# A helical minibinder against methylated-DNA--protein-cysteine methyltransferase

The starting design is a 94-residue minibinder that lays its second helix across helices and loops of the target, methylated-DNA--protein-cysteine methyltransferase. All structures and binding outcomes here are computed; none has been measured.

Target: MIYSKKYESPIGPLILASDGENLIGIWMKDQKHFTDSVNEEMIEKADLPIFNKTRKWLDDYFEGKKPKISDLPLAPKGTEFREAVWDILCEIPYGETIPYGEIAKIMAKKTNKEKMSSQAVGGAVGHNPISIIIPCHRVVGTNGSLTGYAGGLDKKIKLLEDENVDMKKLFVPKKGTAL

Starting design: SRNYPRPGESDRERYDRLYRMINEADAMLREIRSMRGSERYRFDLDILEAMIDGFRFLFDFFKEMGLFDIEDEIEEELDYLFDELRRYRRLLRQ

Computed backbone of the complex, before any changes:
């Protein structure tokens, strides 16, 4: 049984999802691939204890209080590869960013592979089912390029600004003058 | 990562980079197909699926940002790779 709750946030309305005990999803209402990992009809049940804990965590986050991810029981569901990447994302400190290539190096070591595709990392990052809490917005291109974000680039920028990331080192790719 | 857009990058450079990424996924698919024992390669199939997902996210980002015109051939190749991955996964479940 999958339960849902709406949460109003500074980046727009969110949908929270739970199996009753663990948080399994946070999606922005207009997000691409909305509920890709959930094939079941969701039942709205706003008063579950997990949703109260999640609301408090998100309230604290948007107030700048840096709540710990470990304070919430998370059960994101994906392939073994995806879940391993999401675990790495959870280690990125508040206010810091990491390139896709660095995550790929970590994954290569963990899996005893000589190398790991940055594109595969990007696929796993893009399928993050628990937005904000699993901090995929903290992943950037090697030169500081702000690439896509499932809820839109403006929301990624807002989250990074809320975390006081040094935005001078980051840039939005621009429409196209050749070199 | 060199797989994402950069300031001032020409459309040709972006196009070349996308083709290189597609060729990497196609090569990995051929390598997995040549292996014996379906269950020992499940993690590699998960990596390939994630690679194809990564291409689609990057492709969609380029289109939304208007960073270059993307030819139907690239979309067709991504669809082909995804369909082949899905077909191979079905065979392994049997």
């Amino acid at each position: 049984m999958i339960y849902s709750k709406k949460y109003e946030s500074p980046i727009g309305p969110l949908i929270l999802a739970s199996d009753g005990e663990n948080l399994i999803g946070i999606w922005m209402k207009d997000q691409k691939h909305f509920t890709d990992s959930v094939n079941e009809e969701m039942i709205e049940k706003a008063d579950l204890p997990i949703f109260n804990k999640t609301r408090k965590w998100l309230d604290d986050y948007f107030e700048g209080k840096k709540p710990k991810i470990s304070d919430l029981p998370l059960a994101p569901k994906g392939t073994e590869f995806r879940e391993a990447v999401w675990d790495i994302l959870c280690e990125i400190p508040y206010g810091e960013t990491i390139p896709y290539g660095e995550i790929a190096k970590i994954m290569a070591k963990k899996t005893n592979k000589e190398k790991m595709s940055s594109q595969a990392v990007g696929g796993a990052v893009g399928h993050n089912p628990i937005s904000i809490i699993i901090p995929c917005h903290r992943v950037v291109g090697t030169n500081g390029s702000l690439t896509g974000y499932a809820g839109g680039l403006d929301k990624k920028i807002k989250l990074l600004e809320d975390e006081n990331v040094d935005m001078k080192k980051l840039f939005v790719p621009k429409k196209g003058t050749a070199l | 990562s060199r797989n994402y857009p950069r300031p001032g990058e020409s459309d040709r450079e972006r196009y070349d980079r996308l083709y290189r990424m597609i060729n990497e996924a196609d090569a990995m698919l051929r390598e997995i197909r040549s292996m014996r024992g379906s269950e020992r390669y499940r993690f590699d199939l998960d990596i390939l699926e994630a690679m194809i997902d990564g291409f689609r996210f990057l492709f969609d980002f380029f289109k939304e940002m208007g960073l270059f015109d993307i030819e139907d051939e690239i979309e067709e190749e991504l669809d082909y790779l995804f369909d082949e991955l899905r077909r191979y996964r079905r065979l392994l479940r049997q």

Binder Phe43, Ile47 and Ala50 gather around target Phe81, flanked by salt bridges from binder Asp44 and Asp53 to target Lys113 and Arg82, respectively. Farther along, binder Phe61 and Leu67 meet the target's C-terminal tail at Pro173. Each variant is made from, and compared with, the best design so far, called the parent sequence.

## Helix 2 and the following loop

The first variant combines D46Y and G54L. Binder Asp46 rests on target Thr79, while Gly54 only grazes target Gln119, Gly122 and Gly123. The calculation favors the pair, which becomes the parent sequence. In a shifted pose, Tyr46 adds target Glu80 and Leu54 lies against target Gln119, Gly122 and Leu179. Binder Arg42 also pairs with target Glu80, while binder Asn3 and Tyr4 lose their contacts. Added packing may help, but neither replacement can be credited alone.

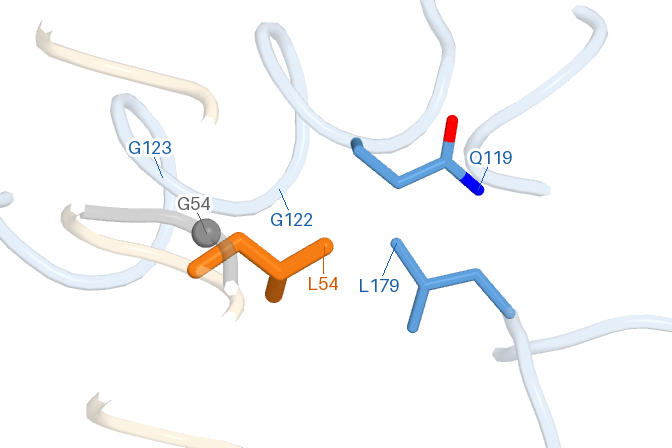
G54L beside target Gln119, Gly122, Gly123 and Leu179, with the old side chain gray, the new one orange and the target blue. Here and below, any dashes link polar atoms that lie close in one sampled model; the description keeps to bonds found in a majority of the models.

E71S and E73V alter residues facing the target's tail. Glu71, in the binder's loop, makes a backbone hydrogen bond with target Gly176 and touches Thr177; Glu73, on helix 3, meets target Ala178. By the model, this variant is far less likely to bind. No reliable pose emerges, though losing negative charge near the tail's lysines could matter.

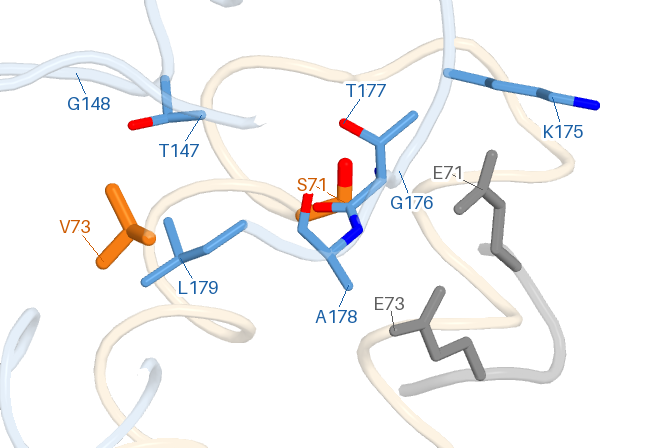
E71S and E73V overlaid on the parent pose, near target Lys175, Gly176, Thr177 and Ala178.

M51L comes with D69W. Binder Met51 covers target Ser117, Gln119 and Ala120, and Asp69 touches target Lys175 and bonds to the Gly176 backbone. The calculation strongly disfavors the variant. Trp69 keeps those loop contacts, but Leu51 loses target Ser117, and binder Asp53 loses its hydrogen bond to target His127. With other contacts gained, these small changes do not readily explain so large a drop.

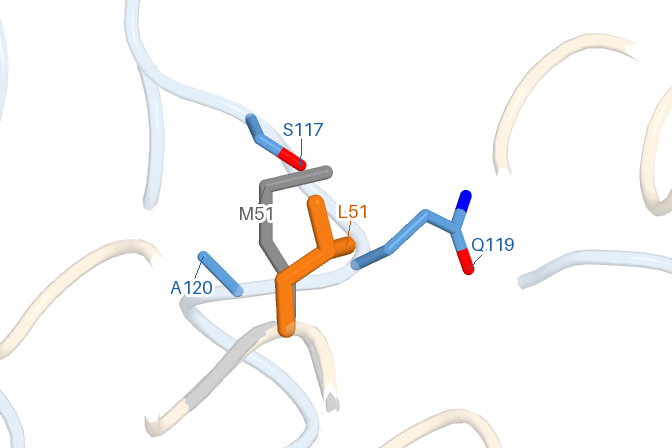
M51L against target Ser117, Gln119 and Ala120.

## The face toward target Phe81 and Ala120

A50V and D53L change the middle of helix 2, where Ala50 sits against target Phe81 and Ala120, and Asp53 engages target Arg82, Gly123 and His127. Binding becomes much less likely in the model, which cannot place the binder with confidence. Valine may crowd a tight site, and leucine cannot form the salt bridge; either could be responsible.

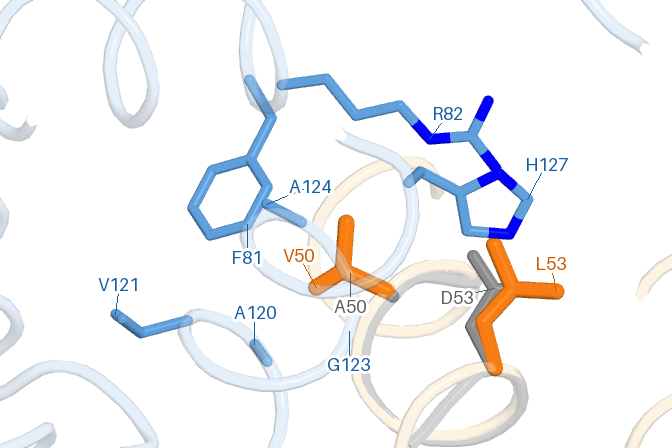
A50V and D53L overlaid on the parent pose, among target Phe81, Arg82, Ala120 and His127.

A50W puts an indole at the same site by target Phe81 and Ala120, while D69Y replaces the aspartate beside target Lys175 and Gly176. This pair is heavily disfavored by the calculation. There is no dependable pose, but tryptophan is plausibly too bulky for the alanine's space.

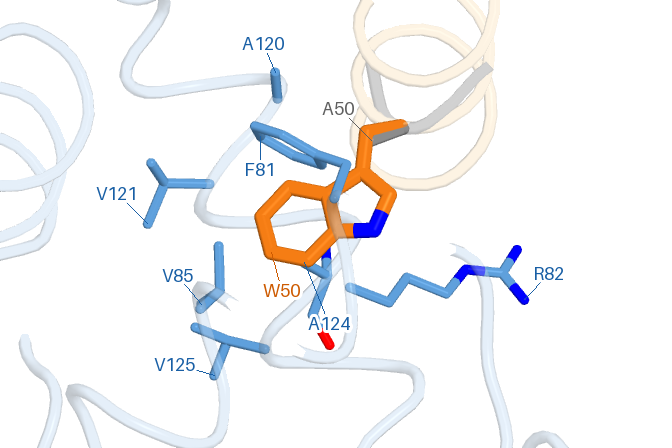
A50W overlaid on the parent pose, with target Phe81, Val85, Ala120 and Ala124.

In the variant with E49D and F55M, the original Glu49 just brushes target Thr79 and Arg82, and Phe55 leans on target Gln119. The model finds it far less likely to bind and leaves its placement uncertain. Such modest contacts offer little explanation, although aspartate may weaken the helix.

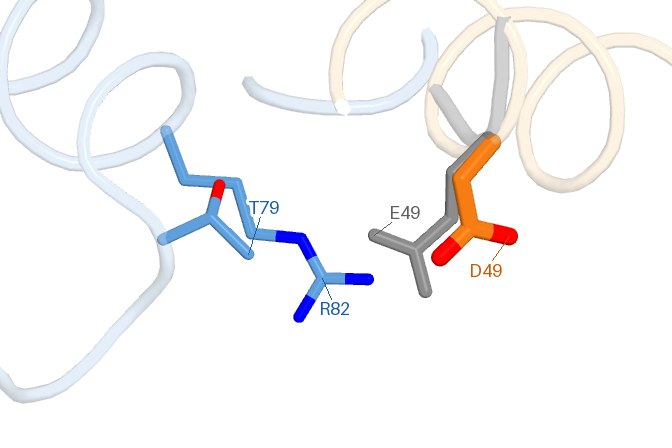
E49D overlaid on the parent pose, near target Thr79 and Arg82.

M51N and F57H replace the methionine over target Ser117, Gln119 and Ala120, and a ring that now lies against target Lys32, Gly148 and Tyr149. The calculation disfavors this by a wide margin and finds no convincing pose. Both variants that replace binder Met51 fare badly, perhaps because its long, flexible side chain fits well, but neither isolates it.

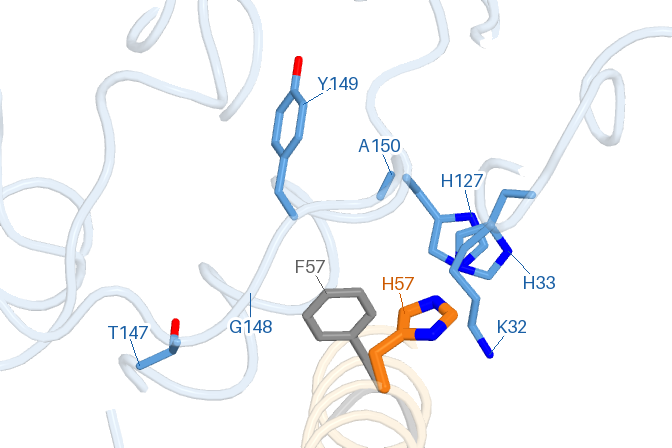
F57H overlaid on the parent pose, near target Lys32, His33, Gly148 and Tyr149.

Next, F43D is paired with I70L. Binder Phe43 nestles among target Glu80, Phe81, Thr111 and Lys113, whereas loop residue Ile70 scarcely reaches target Gly176. The variant is much less likely to bind, by the model, and has no trustworthy pose. The likelier cause is trading a well-packed ring for a carboxylate beside target Glu80.

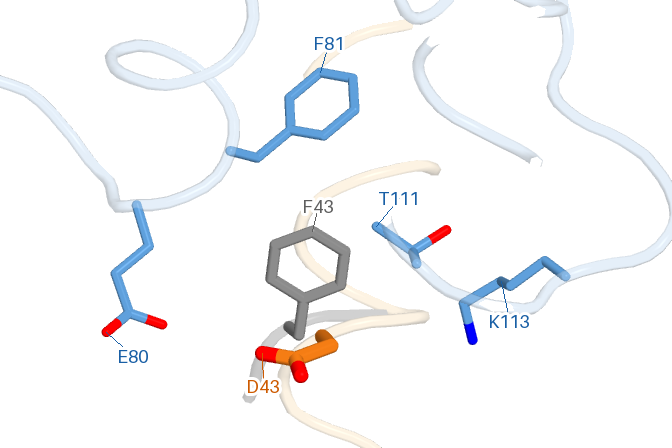
F43D with target Glu80, Phe81, Thr111 and Lys113.

A50N revisits the alanine facing target Phe81 and Ala120, and F61M changes the ring lying on target Thr147, Gly148 and Pro173. The result is strongly disfavored by the calculation, with the binding mode unresolved. Valine, tryptophan and asparagine are all larger than alanine, suggesting a size limit at binder position 50, though each comes with another replacement.

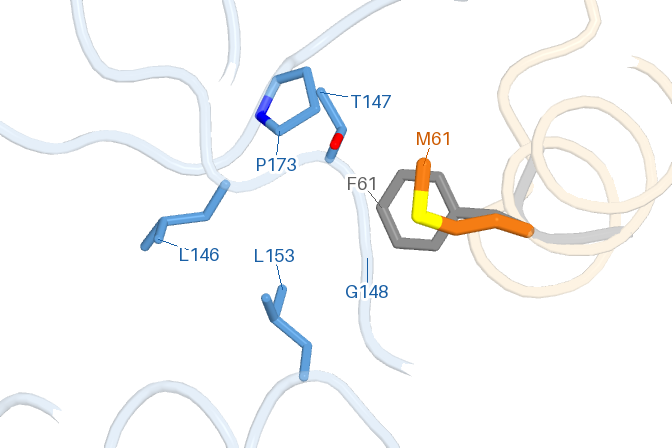
F61M overlaid on the parent pose, by target Thr147, Gly148, Leu153 and Pro173.

I47E and D53E introduce glutamates where Ile47 contacts target Phe81, Lys113 and Met116, and where Asp53 holds target Arg82 and His127. By the model, binding is far less likely. The binder docks differently: Glu47 now pairs with target Arg82, and Glu53 merely skims target Lys113. A charge probably suits the isoleucine's greasy site poorly.

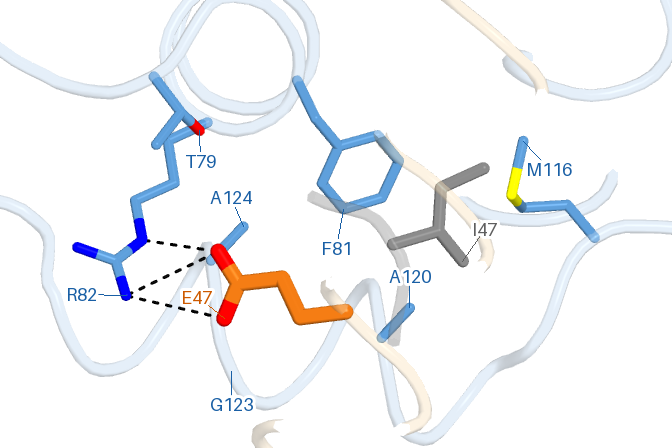
I47E with target Phe81, Arg82, Met116 and Ala120.

## The rim of the interface and the target's tail

Y46E and E71D replace the tyrosine on target Thr79 and Glu80, and the loop glutamate at target Gly176 and Thr177. The model rates this variant more likely to bind, and both replacements carry forward. Glu46 hydrogen-bonds to the backbone of target Glu80 and Phe81, which may outweigh repulsion from the Glu80 side chain. Binder Asp71 preserves the backbone bond to target Gly176.

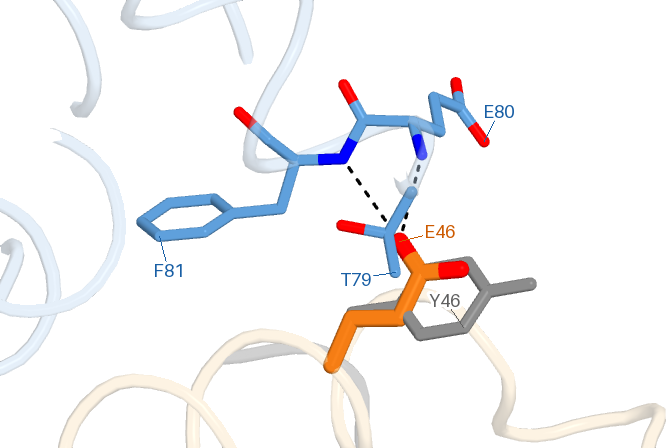
Y46E beside target Thr79, Glu80 and Phe81.

L54G removes the leucine touching target Gln119, Gly122 and Leu179, and F57D replaces the ring against target Lys32, Gly148 and Tyr149. The variant is favored by the calculation and becomes the parent sequence. Asp57 forms a salt bridge with target Lys32 and a hydrogen bond with His33, while binder Leu58 takes over target Leu179 and binder Tyr80 reaches target Lys115. The gain could reflect charge pairing, a closer fit allowed by glycine, or both.

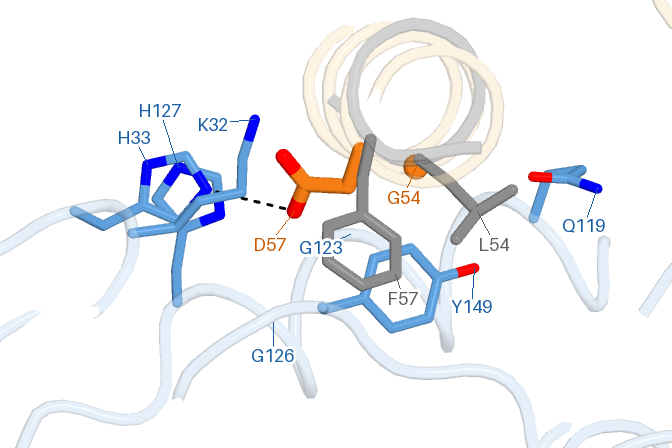
F57D and L54G with target Lys32, His33, Gln119 and Gly123.

D57F restores the ring in place of the aspartate at target Lys32 and His33, and D71N neutralizes the residue beside target Gly176 and Thr177. Modelled binding is about as likely as before, so the parent sequence stays. Phe57 settles on target Gly123, Gly126 and His127, Asn71 keeps the loop contacts, and binder Asp60 loses its salt bridge to target Lys32. Packing can apparently substitute for charge here, which cautions against crediting the previous gain to Asp57 alone.

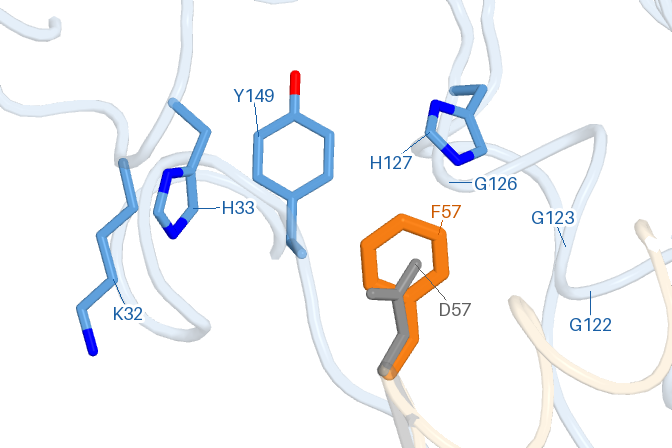
D57F among target Lys32, His33, Gly123, Gly126 and His127.

E46L and Y80Q change the glutamate bonded to the backbone of target Glu80 and Phe81, and the binder's helix 3 tyrosine on target Lys115. The calculation sharply disfavors them. Leu46 touches target Thr79 and Glu80 without hydrogen bonds, and Gln80 finds no lasting partner. The pose shifts, and binder Asp69 loses its bond to target Gly176. Either replacement could lie behind the drop.

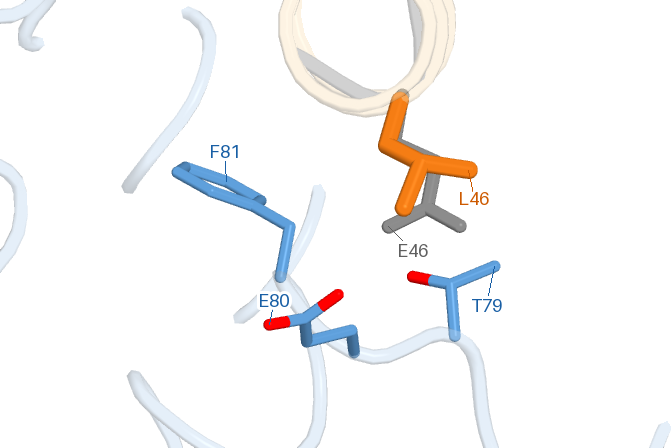
E46L beside target Thr79, Glu80 and Phe81.

E46D shortens that same backbone-bonded glutamate, while E75A changes a helix 3 residue with no persistent target contact. The variant is neither favored nor disfavored by the calculation, and is not kept. Asp46 retains only the contact with target Thr79, and Ala75 gains none, so the hydrogen bonds of binder Glu46 seem dispensable.

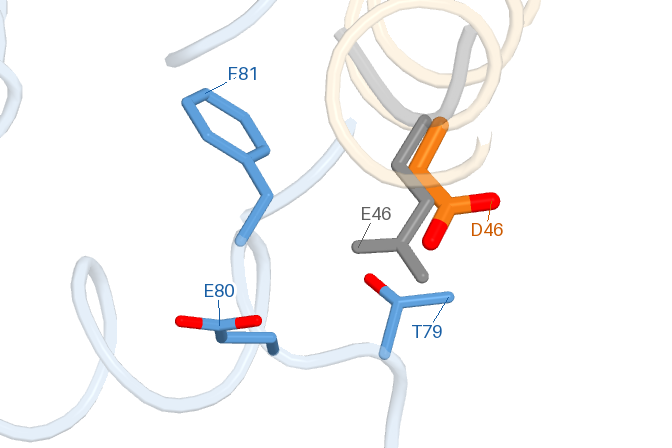
E46D beside target Thr79, Glu80 and Phe81.

F43S and G54D alter the ring among target Glu80, Phe81, Thr111 and Lys113, and the glycine lightly touching target Gln119, Gly122 and Gly123. This variant is far less likely to bind, by the model, which settles on no clear pose. Losing binder Phe43 is again a plausible cause, and Asp54 may also bury a charge against the target helix.

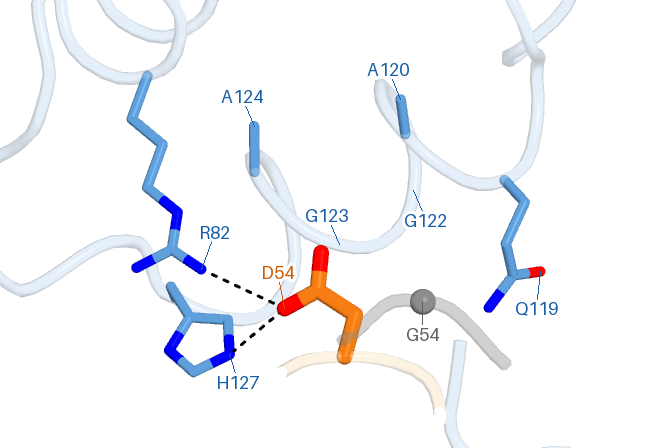
G54D facing target Gln119, Ala120, Gly122 and Gly123.

D69P and Y80F replace the loop aspartate bonded to target Gly176 and the tyrosine on target Lys115. The model finds binding about equally likely, leaving the parent sequence in place. Pro69 keeps the backbone bond and binder Leu67 also bonds to target Gly176, while Phe80 has no stable contact. This suggests that position 69 works through its backbone and that touching target Lys115 is optional.

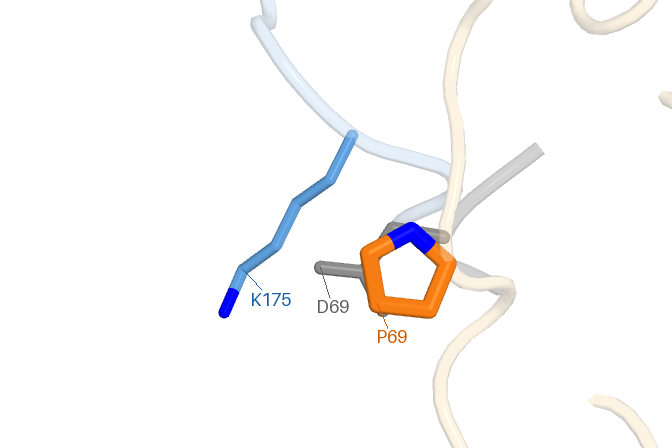
D69P next to target Lys175.

## The interface as a whole

The best design overall is the parent sequence established by L54G and F57D: SRNYPRPGESDRERYDRLYRMINEADAMLREIRSMRGSERYRFDLEILEAMIDGFRDLFDFFKEMGLFDIDDEIEEELDYLFDELRRYRRLLRQ

It differs from the start by D46E, F57D and E71D, with position 54 back to glycine. By the model it is far more likely to bind than the starting design, and its interface is predicted with confidence.

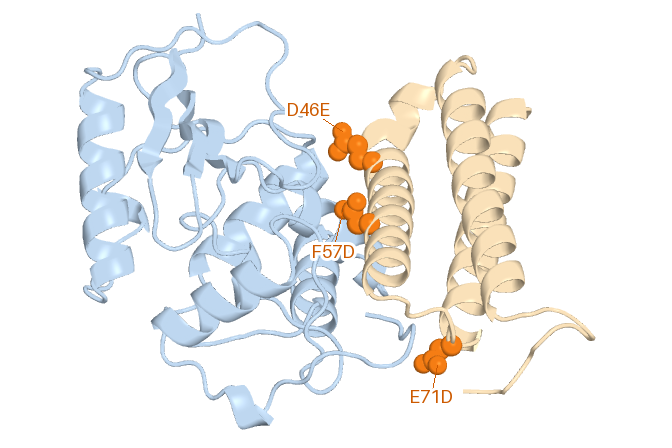
The final complex, with the target pale blue, the binder pale orange and side chains that differ from the start as orange spheres.

The predictions favor a hydrophobic stripe on binder helix 2, facing target Phe81 and Ala120: an aromatic ring at 43, isoleucine at 47, a small alanine at 50 and methionine at 51. Around it they favor acids, with binder Asp44 at target Lys113, Asp53 at target Arg82, and glutamate or aspartate at 46. Binder position 57 accepts either an aspartate for target Lys32 or a phenylalanine for packing, and glycine suffices at 54. The target's tail is held by binder Phe61, Leu67, Glu73 and Ile74, together with backbone bonds from 69 and 71, where some side-chain variation is tolerated.

Because replacements come in pairs, these single-position preferences remain inferences. With that caveat, the predictions argue against enlarging binder Ala50, putting polar residues at 43, 47 or 51, replacing Asp53, or removing the acids at 71 and 73 together.